Interviewer: The target is a ComF family protein from Ralstonia solanacearum.

Target sequence: GLKFGAHLPLAAWLAERLADALLAAPGTLPELILPVPLSIPRLRTRGYNQAWEVARRLGPRLGIPAVPGGLRRLRDNPAQSTLDRDERLANLQGAFDVPDPACVAGRHVGVVDDVMTTGATLSEVATQLKRAGAARVTNCVALRTP

Starting minibinder: MSEEEKKEKERIKRYMKEAAEIIKEVAKNLGYTFDGDPDKDTPDFRLLSSGEVGGFYYTAINARITSKDGDEDDNIFLFYTSKEEEEQ

Backbone model:
């Protein structure tokens, strides 16, 4: 319905709910927040990256920086819900990189994703961040359900 | 129990099952362990909170998965949102 037609108020609402959840959970907070990027064609079609809109509001609420270019999407890999796990992993291999490893090296990195995410996406993002030297990864996924 | 409490219980049950499948896939892909059960809270897989704020229902779920050596981990938050249709 109308709740997702007003993307800026929804992003603020989601950021508040995610901040409350992160603060309530045991353990340390991330030291920076990165959005999962859209491909350029999808950004042109949609006009905004909801993950960035959430991340840029979440960071100040937690007192940590949000870094819009900390992850880069290299390919537009369509989600294939009918693919098995090995096929999904192969499809996503090489889809992301970390353009500046110094940004994440030795740090606890938080990542925000706002779309239907498969385990393959979450694991590939974590793999690339750890390959770049991140000490720990926290994935924060805001899922819309029917 | 009230109809609202019944609906919230069903949402939690559904989202815990969905979350477990996502976390299981992530753990398998990373070569990590995951022993979470959607029917019970454990330290590494649990409901953090649920409720309604501003006309949206939410369910926040946390999982932590670790490498077999214990040297690496991932911390995962799944935050499900929905808005129920209102009666005419």
């Amino acid at each position: 319905g109308l709740k997702f037609g007003a993307h800026l108020p929804l992003a603020a609402w989601l950021a508040e709910r995610l901040a409350d959840a992160l603060l309530a959970a045991p353990g340390t907070l991330p030291e920076l927040i990165l959005p999962v990027p859209l491909s350029i064609p999808r950004l042109r079609t949609r006009g905004y990256n909801q993950a960035w809109e959430v991340a840029r509001r979440l960071g100040p609420r937690l007192g940590i920086p949000a870094v819009p270019g900390g992850l880069r999407r290299l390919r537009d890999n369509p989600a294939q819900s009918t693919l098995d796990r090995d096929e999904r992993l192969a499809n996503l291999q090489g889809a992301f990189d970390v353009p500046d490893p110094a940004c994440v090296a030795g740090r606890h990195v938080g990542v925000v994703d706002d779309v239907m995410t498969t385990g393959a996406t979450l694991s590939e993002v974590a793999t690339q961040l750890k390959r770049a030297g991140a000490a720990r990864v926290t994935n924060c996924v805001a899922l819309r359900t029917p | 129990m009230s109809e609202e409490e019944k609906k919230e219980k069903e949402r939690i049950k559904r989202y815990m099952k969905e979350a477990a499948e996502i976390i299981k896939e992530v753990a398998k892909n990373l070569g990590y362990t995951f022993d979470g059960d959607p029917d019970k809270d454990t330290p590494d897989f649990r409901l953090l909170s649920s409720g309604e704020v501003g006309g949206f229902y939410y369910t926040a779920i946390n999982a932590r998965i670790t490498s077999k050596d214990g040297d690496e981990d991932d911390n995962i938050f799944l935050f499900y949102t929905s808005k129920e249709e209102e009666e005419q």

All structures and binding outcomes here are computed predictions, with no experiments behind them.

Interviewer: Take I22M/E72D. The binder's I22, in helix 1, grazes target T117, G119, L122 and L143, while its E72, in strand 3, grazes K130. Would dropping this mutant mean missing a better binder?

Designer: No, predicted binding is about the same. M22 packs against L122 and D72 forms a salt bridge with K130, but the binder's D74 loses its own bridge to that lysine. One acid seems to replace another, and the starting design remains the current lead.

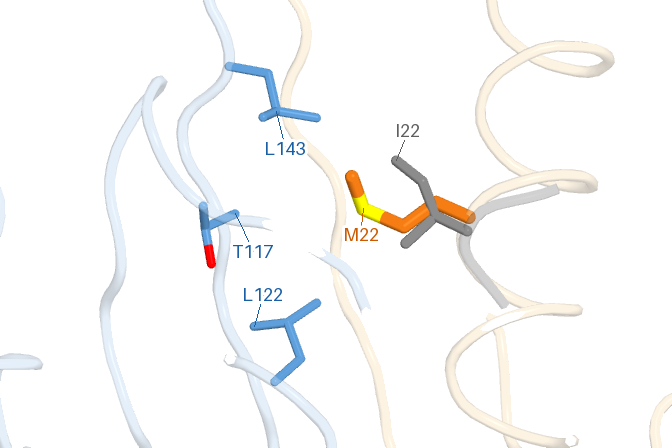
I22M near target T117, L122 and L143, with the old side chain gray, the new one orange and target residues blue. Dashes in these pictures mark polar contacts in a single prediction; the description keeps to bonds found in a majority of the models.

Interviewer: In the binder, N62 in strand 2 has no lasting target contact. T81 in strand 3 rests on target W13 and makes backbone hydrogen bonds with L143 and T145. With N62Y/T81V, would binding stay the same?

Designer: No, it is predicted to increase, and this mutant becomes the current lead. V81 keeps threonine's contacts, and Y62 finds no stable partner. Replacing a hydroxyl with a methyl may suit the hydrophobic surface around W13, but neither mutation can be credited alone.

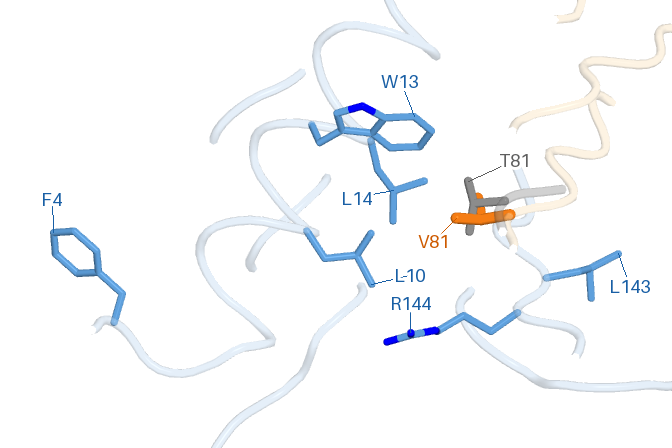
T81V among target F4, L10, W13, L14, L143 and R144.

Interviewer: Binder Y58 lies against target W13 and R17. Binder F77 covers A21, L22, A25, T138 and C140, its backbone paired with N139 and V141. Does Y58F/F77N weaken binding?

Designer: No, predicted binding hardly changes, so the current lead stays. F58 preserves the ring contacts, while N77 keeps only the backbone pairing. The binder's L48 now meets A21 and A25, which may compensate for the missing ring.

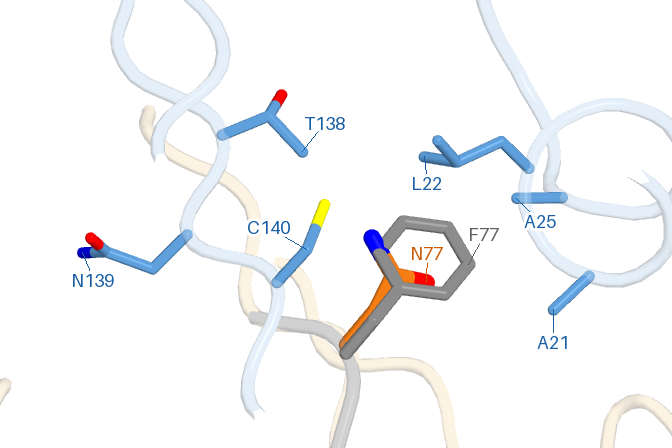
F77N beside target A21, L22, A25, T138, N139 and C140.

Interviewer: Explain what L30G/G54N does. The binder's helix residue L30 leans on target S123 and A126, and its loop residue G54 just brushes W13.

Designer: It leaves modelled binding about level and isn't kept. G30 loses the leucine's contacts, and N54 still only brushes W13. That leucine packing appears to be dispensable here.

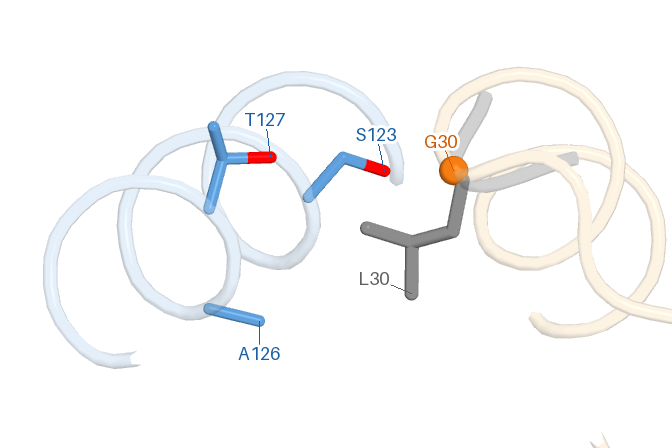
L30G next to target S123, A126 and T127.

Interviewer: Binder S82, in strand 3, makes slight contact with target T145 and P146. If I leave S82N off the panel, do I miss an improvement?

Designer: No, it is expected to bind much like the current lead, which stays. N82 hydrogen-bonds to T145, but a bond at the target chain's end may offer little over bonding to water.

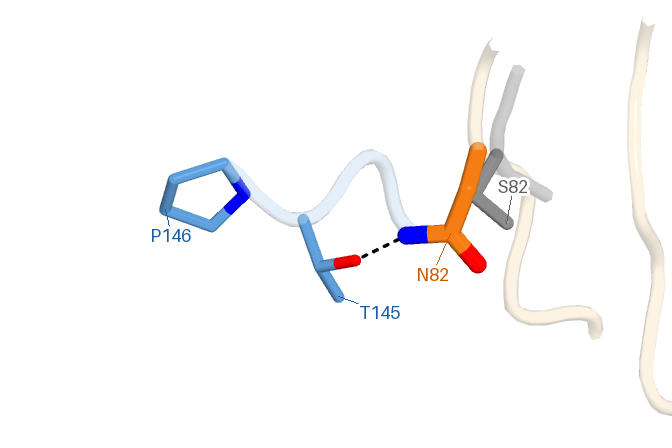
S82N by target T145 and P146.

Interviewer: Binder R46, in strand 1, skims target P26, and binder V81 sits on W13 while pairing with L143 and T145. If R46F/V81Q were the only difference, would binding hold steady?

Designer: No, predicted binding falls sharply, and the mutant is discarded. No reliable bound arrangement emerges, so its contacts are unknown. A long polar glutamine might fit poorly where the compact threonine and valine both sit, but R46F could also be responsible.

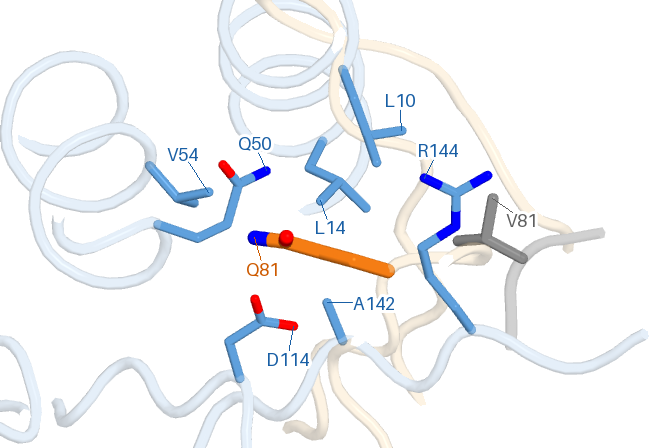
V81Q laid onto the earlier design's pose, with target L10, L14, Q50, V54, D114, A142 and R144.

Interviewer: The binder's D73, in strand 3, forms a salt bridge with target R136. Does D73I make it a weaker binder?

Designer: No, a much stronger one by prediction, and it becomes the current lead. I73 itself only grazes A126, V137 and N139, but the binder repositions, with strand 3 slipping one residue along the target's strand. Binder I76 takes over pairing with N139 and V141, L78 with V141 and L143, and Y80 with L143 and T145.

Interviewer: What does that do to the side chains?

Designer: Neighbors in a strand point opposite ways, so a different set now meets the target's helix. I76 packs on A21 and L22, L78 on R17 and L18, and Y80 on L10, W13 and L14. Binder L48 also covers A21, A24 and A25, while E72 and D74 bridge to R136. The gain probably comes from this new alignment, helped by isoleucine's preference for strands.

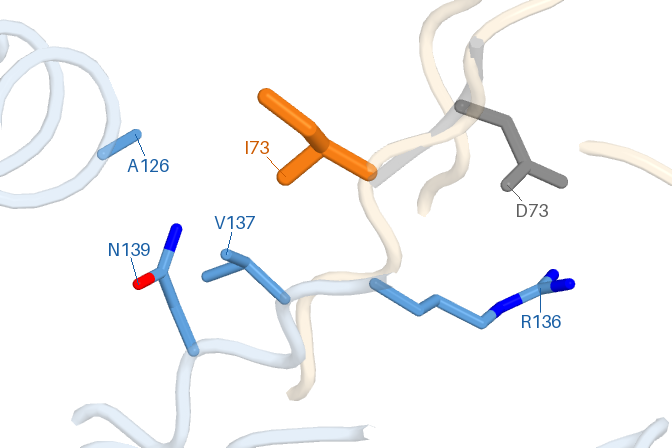
D73I with target A126, R136, V137 and N139.

Interviewer: Binder E25, in helix 1, contacts target R85 and G119 and hydrogen-bonds to the G119 backbone. Binder A60, in strand 2, grazes A21. What does E25F/A60T do?

Designer: Computed binding is essentially unchanged, so neither mutation is kept. F25 spreads over R85, T118, G119 and A120, and T60 packs on A21. The extra packing may simply offset the lost hydrogen bond.

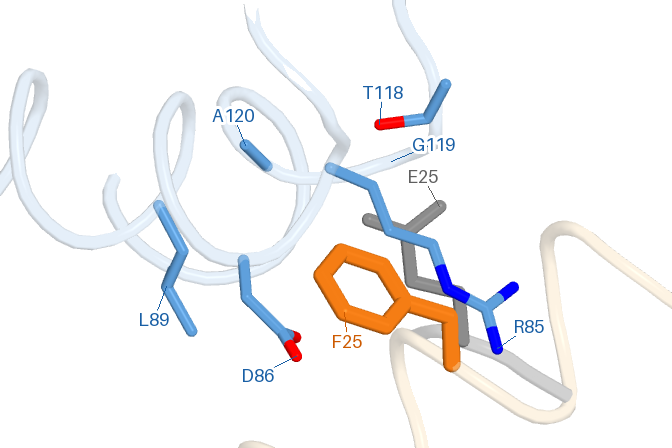
E25F among target R85, D86, L89, T118, G119 and A120.

Interviewer: Binder A63 has no regular target partner, and binder N75 hydrogen-bonds to target N139. I'm tempted to skip A63G/N75F. Would I be passing up tighter binding?

Designer: No, the prediction is about even, and the current lead stands. G63 also lacks a partner, F75 lies against N139, and binder D74 adds a hydrogen bond to T138. The asparagine's bond seems replaceable.

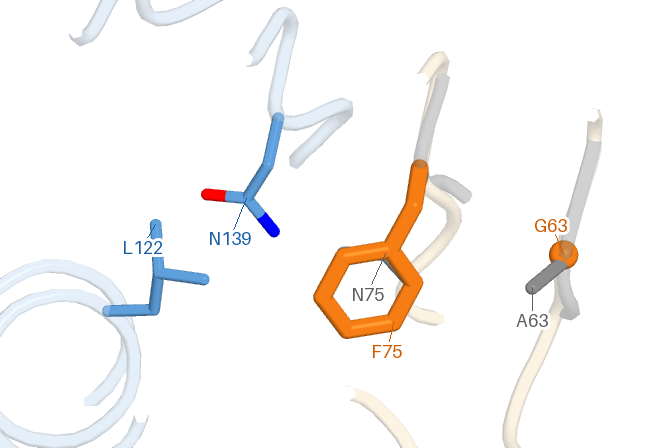
N75F and A63G, with target L122 and N139.

Interviewer: Binder R46 skims target A24 and P26. Binder D74 bridges to R136, touches T138 and pairs with the V137 and N139 backbone. Would binding be the same with R46L/D74E?

Designer: Yes, roughly, in the model, so it isn't adopted. L46 packs on P26, while E74 retains the aspartate's contacts and hydrogen-bonds to T138. Either acid appears able to serve R136.

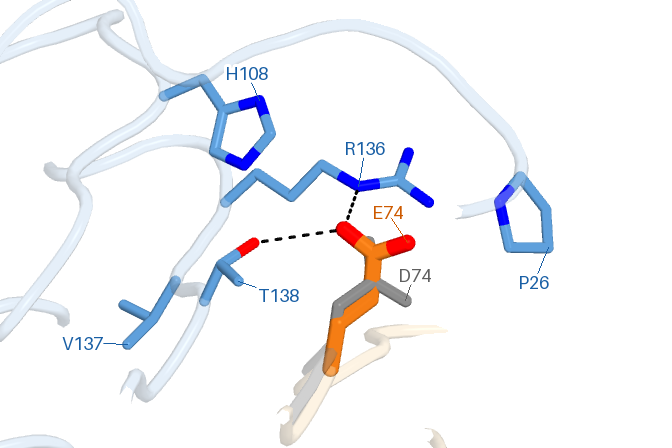
D74E with target P26, H108, R136, V137 and T138.

Interviewer: Binder E25 sits against target R85 and G119, while E86, in the binder's helix 2, makes no sustained contact. Is E25K/E86M a weaker binder?

Designer: No, its predicted binding matches the current lead, which stays. K25 loses hold of the target, M86 just reaches P146, and binder R14 gains a hydrogen bond to the P146 backbone. The glutamate's contacts at 25 seem to contribute little.

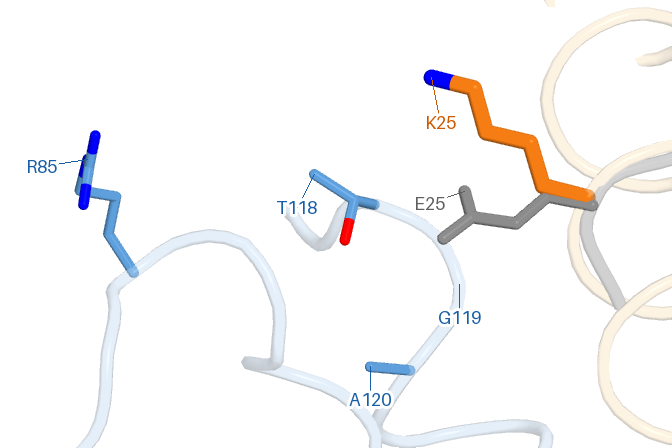
E25K near target R85, T118, G119 and A120.

Interviewer: In the current lead, the binder's F77 rests on target V141. Explain the effect of F77L.

Designer: It impairs predicted binding and is set aside. The binder shifts, and L77 packs on A21, L22 and C140 while pairing with N139 and V141, as position 77 did originally. Binder L48 loses A24, and D71 loses its bridge to K130. I infer that F77 helps hold the newer alignment. That would fit Y58F/F77N being tolerated earlier, when the strand was still in the older one.

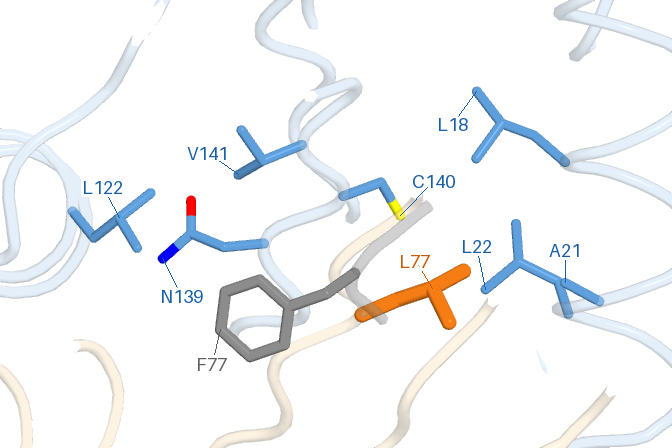
F77L among target L18, A21, L22, L122, N139, C140 and V141.

Interviewer: The binder's E18, in helix 1, has no persistent target contact. Would dropping E18Q cost me a better binder?

Designer: No, expected binding is about equal, and E18 stays. Q18 only brushes target T145, so the charge here probably matters little.

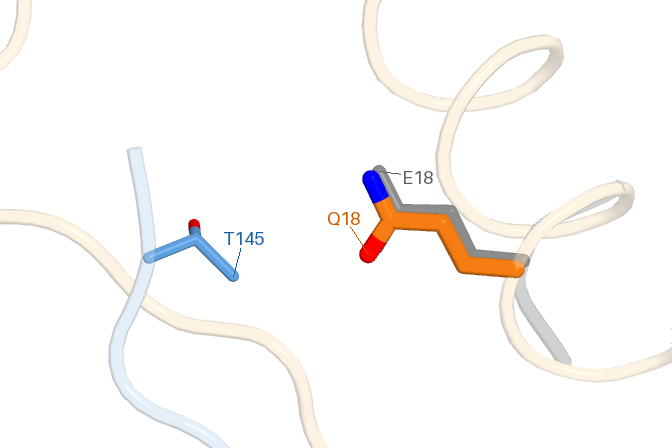
E18Q near target T145.

Interviewer: Binder E85, in helix 2, forms a salt bridge with target R144. With E85K alone, would binding remain the same?

Designer: No, it is predicted to decrease, so the current lead keeps E85. K85 finds no stable partner, and binder V81 loses its packing on T145. Reversing the charge removes the attraction to R144 and probably loosens this end of the interface.

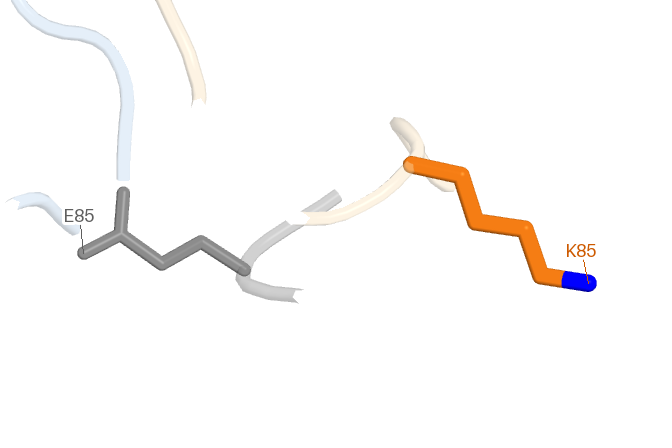
E85K, with the old binder laid onto the new pose and no target residue close enough to draw.

Interviewer: Does E25R weaken binding? The binder's glutamate there touches target R85 and hydrogen-bonds to the G119 backbone.

Designer: No, modelled binding is similar, and the current lead remains. R25 hydrogen-bonds to the backbone of T117 and T118 and packs on T118. With glutamate, phenylalanine, lysine and arginine all tolerated, this position looks permissive.

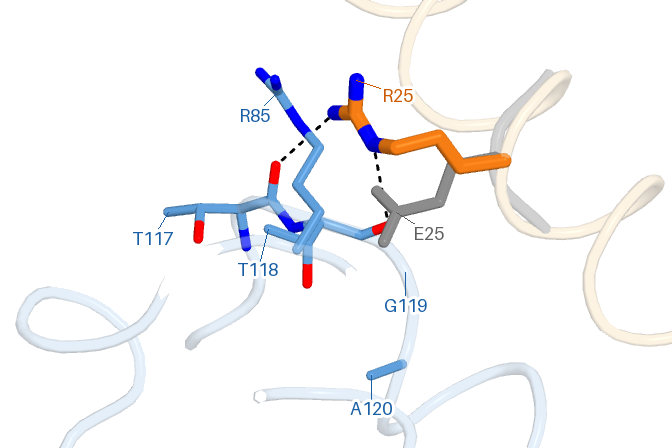
E25R beside target R85, T117, T118, G119 and A120.

Interviewer: Binder N75 hydrogen-bonds to target N139, and binder V81 now lies against T145. What does N75A/V81I do?

Designer: It leaves predicted binding about where it is, and isn't carried forward. A75 contacts N139 without the hydrogen bond, and I81 reaches P146 as well as T145. Position 81 no longer faces W13, and a little extra bulk here seems to add little.

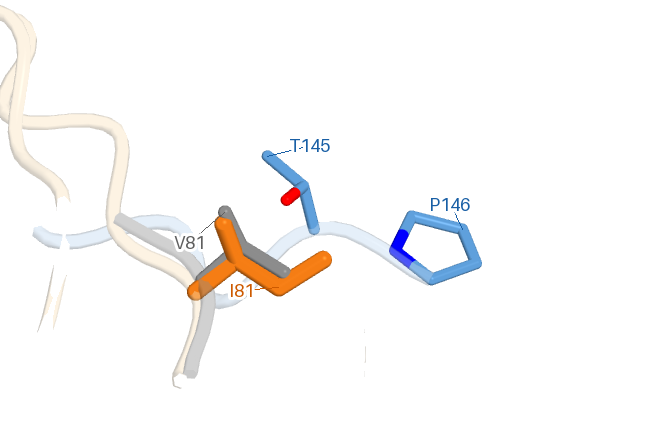
V81I against target T145 and P146.

Interviewer: The binder's E72 forms a salt bridge with target R136. If I drop E72T, do I miss a better binder?

Designer: No, it is computed to bind about equally, so E72 stays. T72 only skims K130, R136 and V137. Binder D74 also serves R136, which may make the lost bridge redundant.

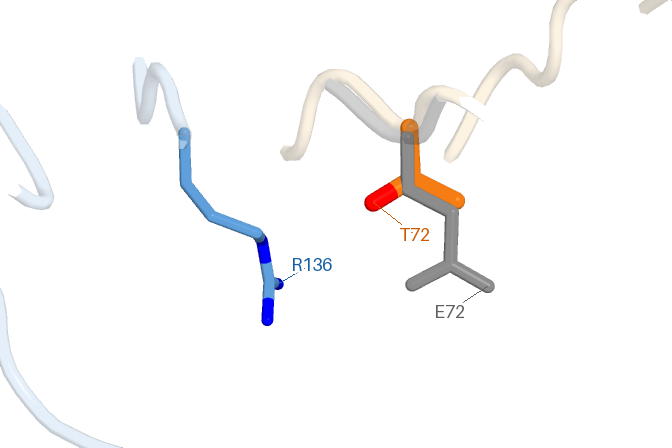
E72T beside target R136.

Interviewer: Which design is best overall?

Designer: N62Y/D73I/T81V, with a confidently modelled interface and far better predicted binding than the start.

Final sequence: MSEEEKKEKERIKRYMKEAAEIIKEVAKNLGYTFDGDPDKDTPDFRLLSSGEVGGFYYTAIYARITSKDGDEIDNIFLFYVSKEEEEQ

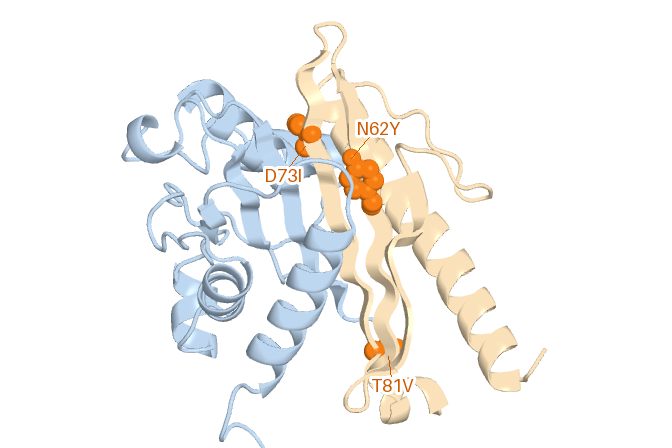
The whole final complex, with the target pale blue, the binder pale orange and side chains that differ from the start as orange spheres.

Interviewer: What does this target want from a binder?

Designer: The predictions favor a strand that pairs with target V137 through T145, using binder positions 74, 76, 78 and 80. Aliphatic I76 and L78 and aromatic Y80 cover the target helix from L10 to L22, supported by hydrophobic L48 and the rings of F56, Y58 and Y62. I73 and F77 appear to maintain that alignment. Acids suit position 85, facing R144, and position 74, facing R136.

The predictions argue against aspartate at 73, leucine at 77, lysine at 85 and, in the older alignment, the R46F/V81Q combination. Binder positions 18, 25, 72 and 75 tolerate changes, but none of those tried improves predicted binding.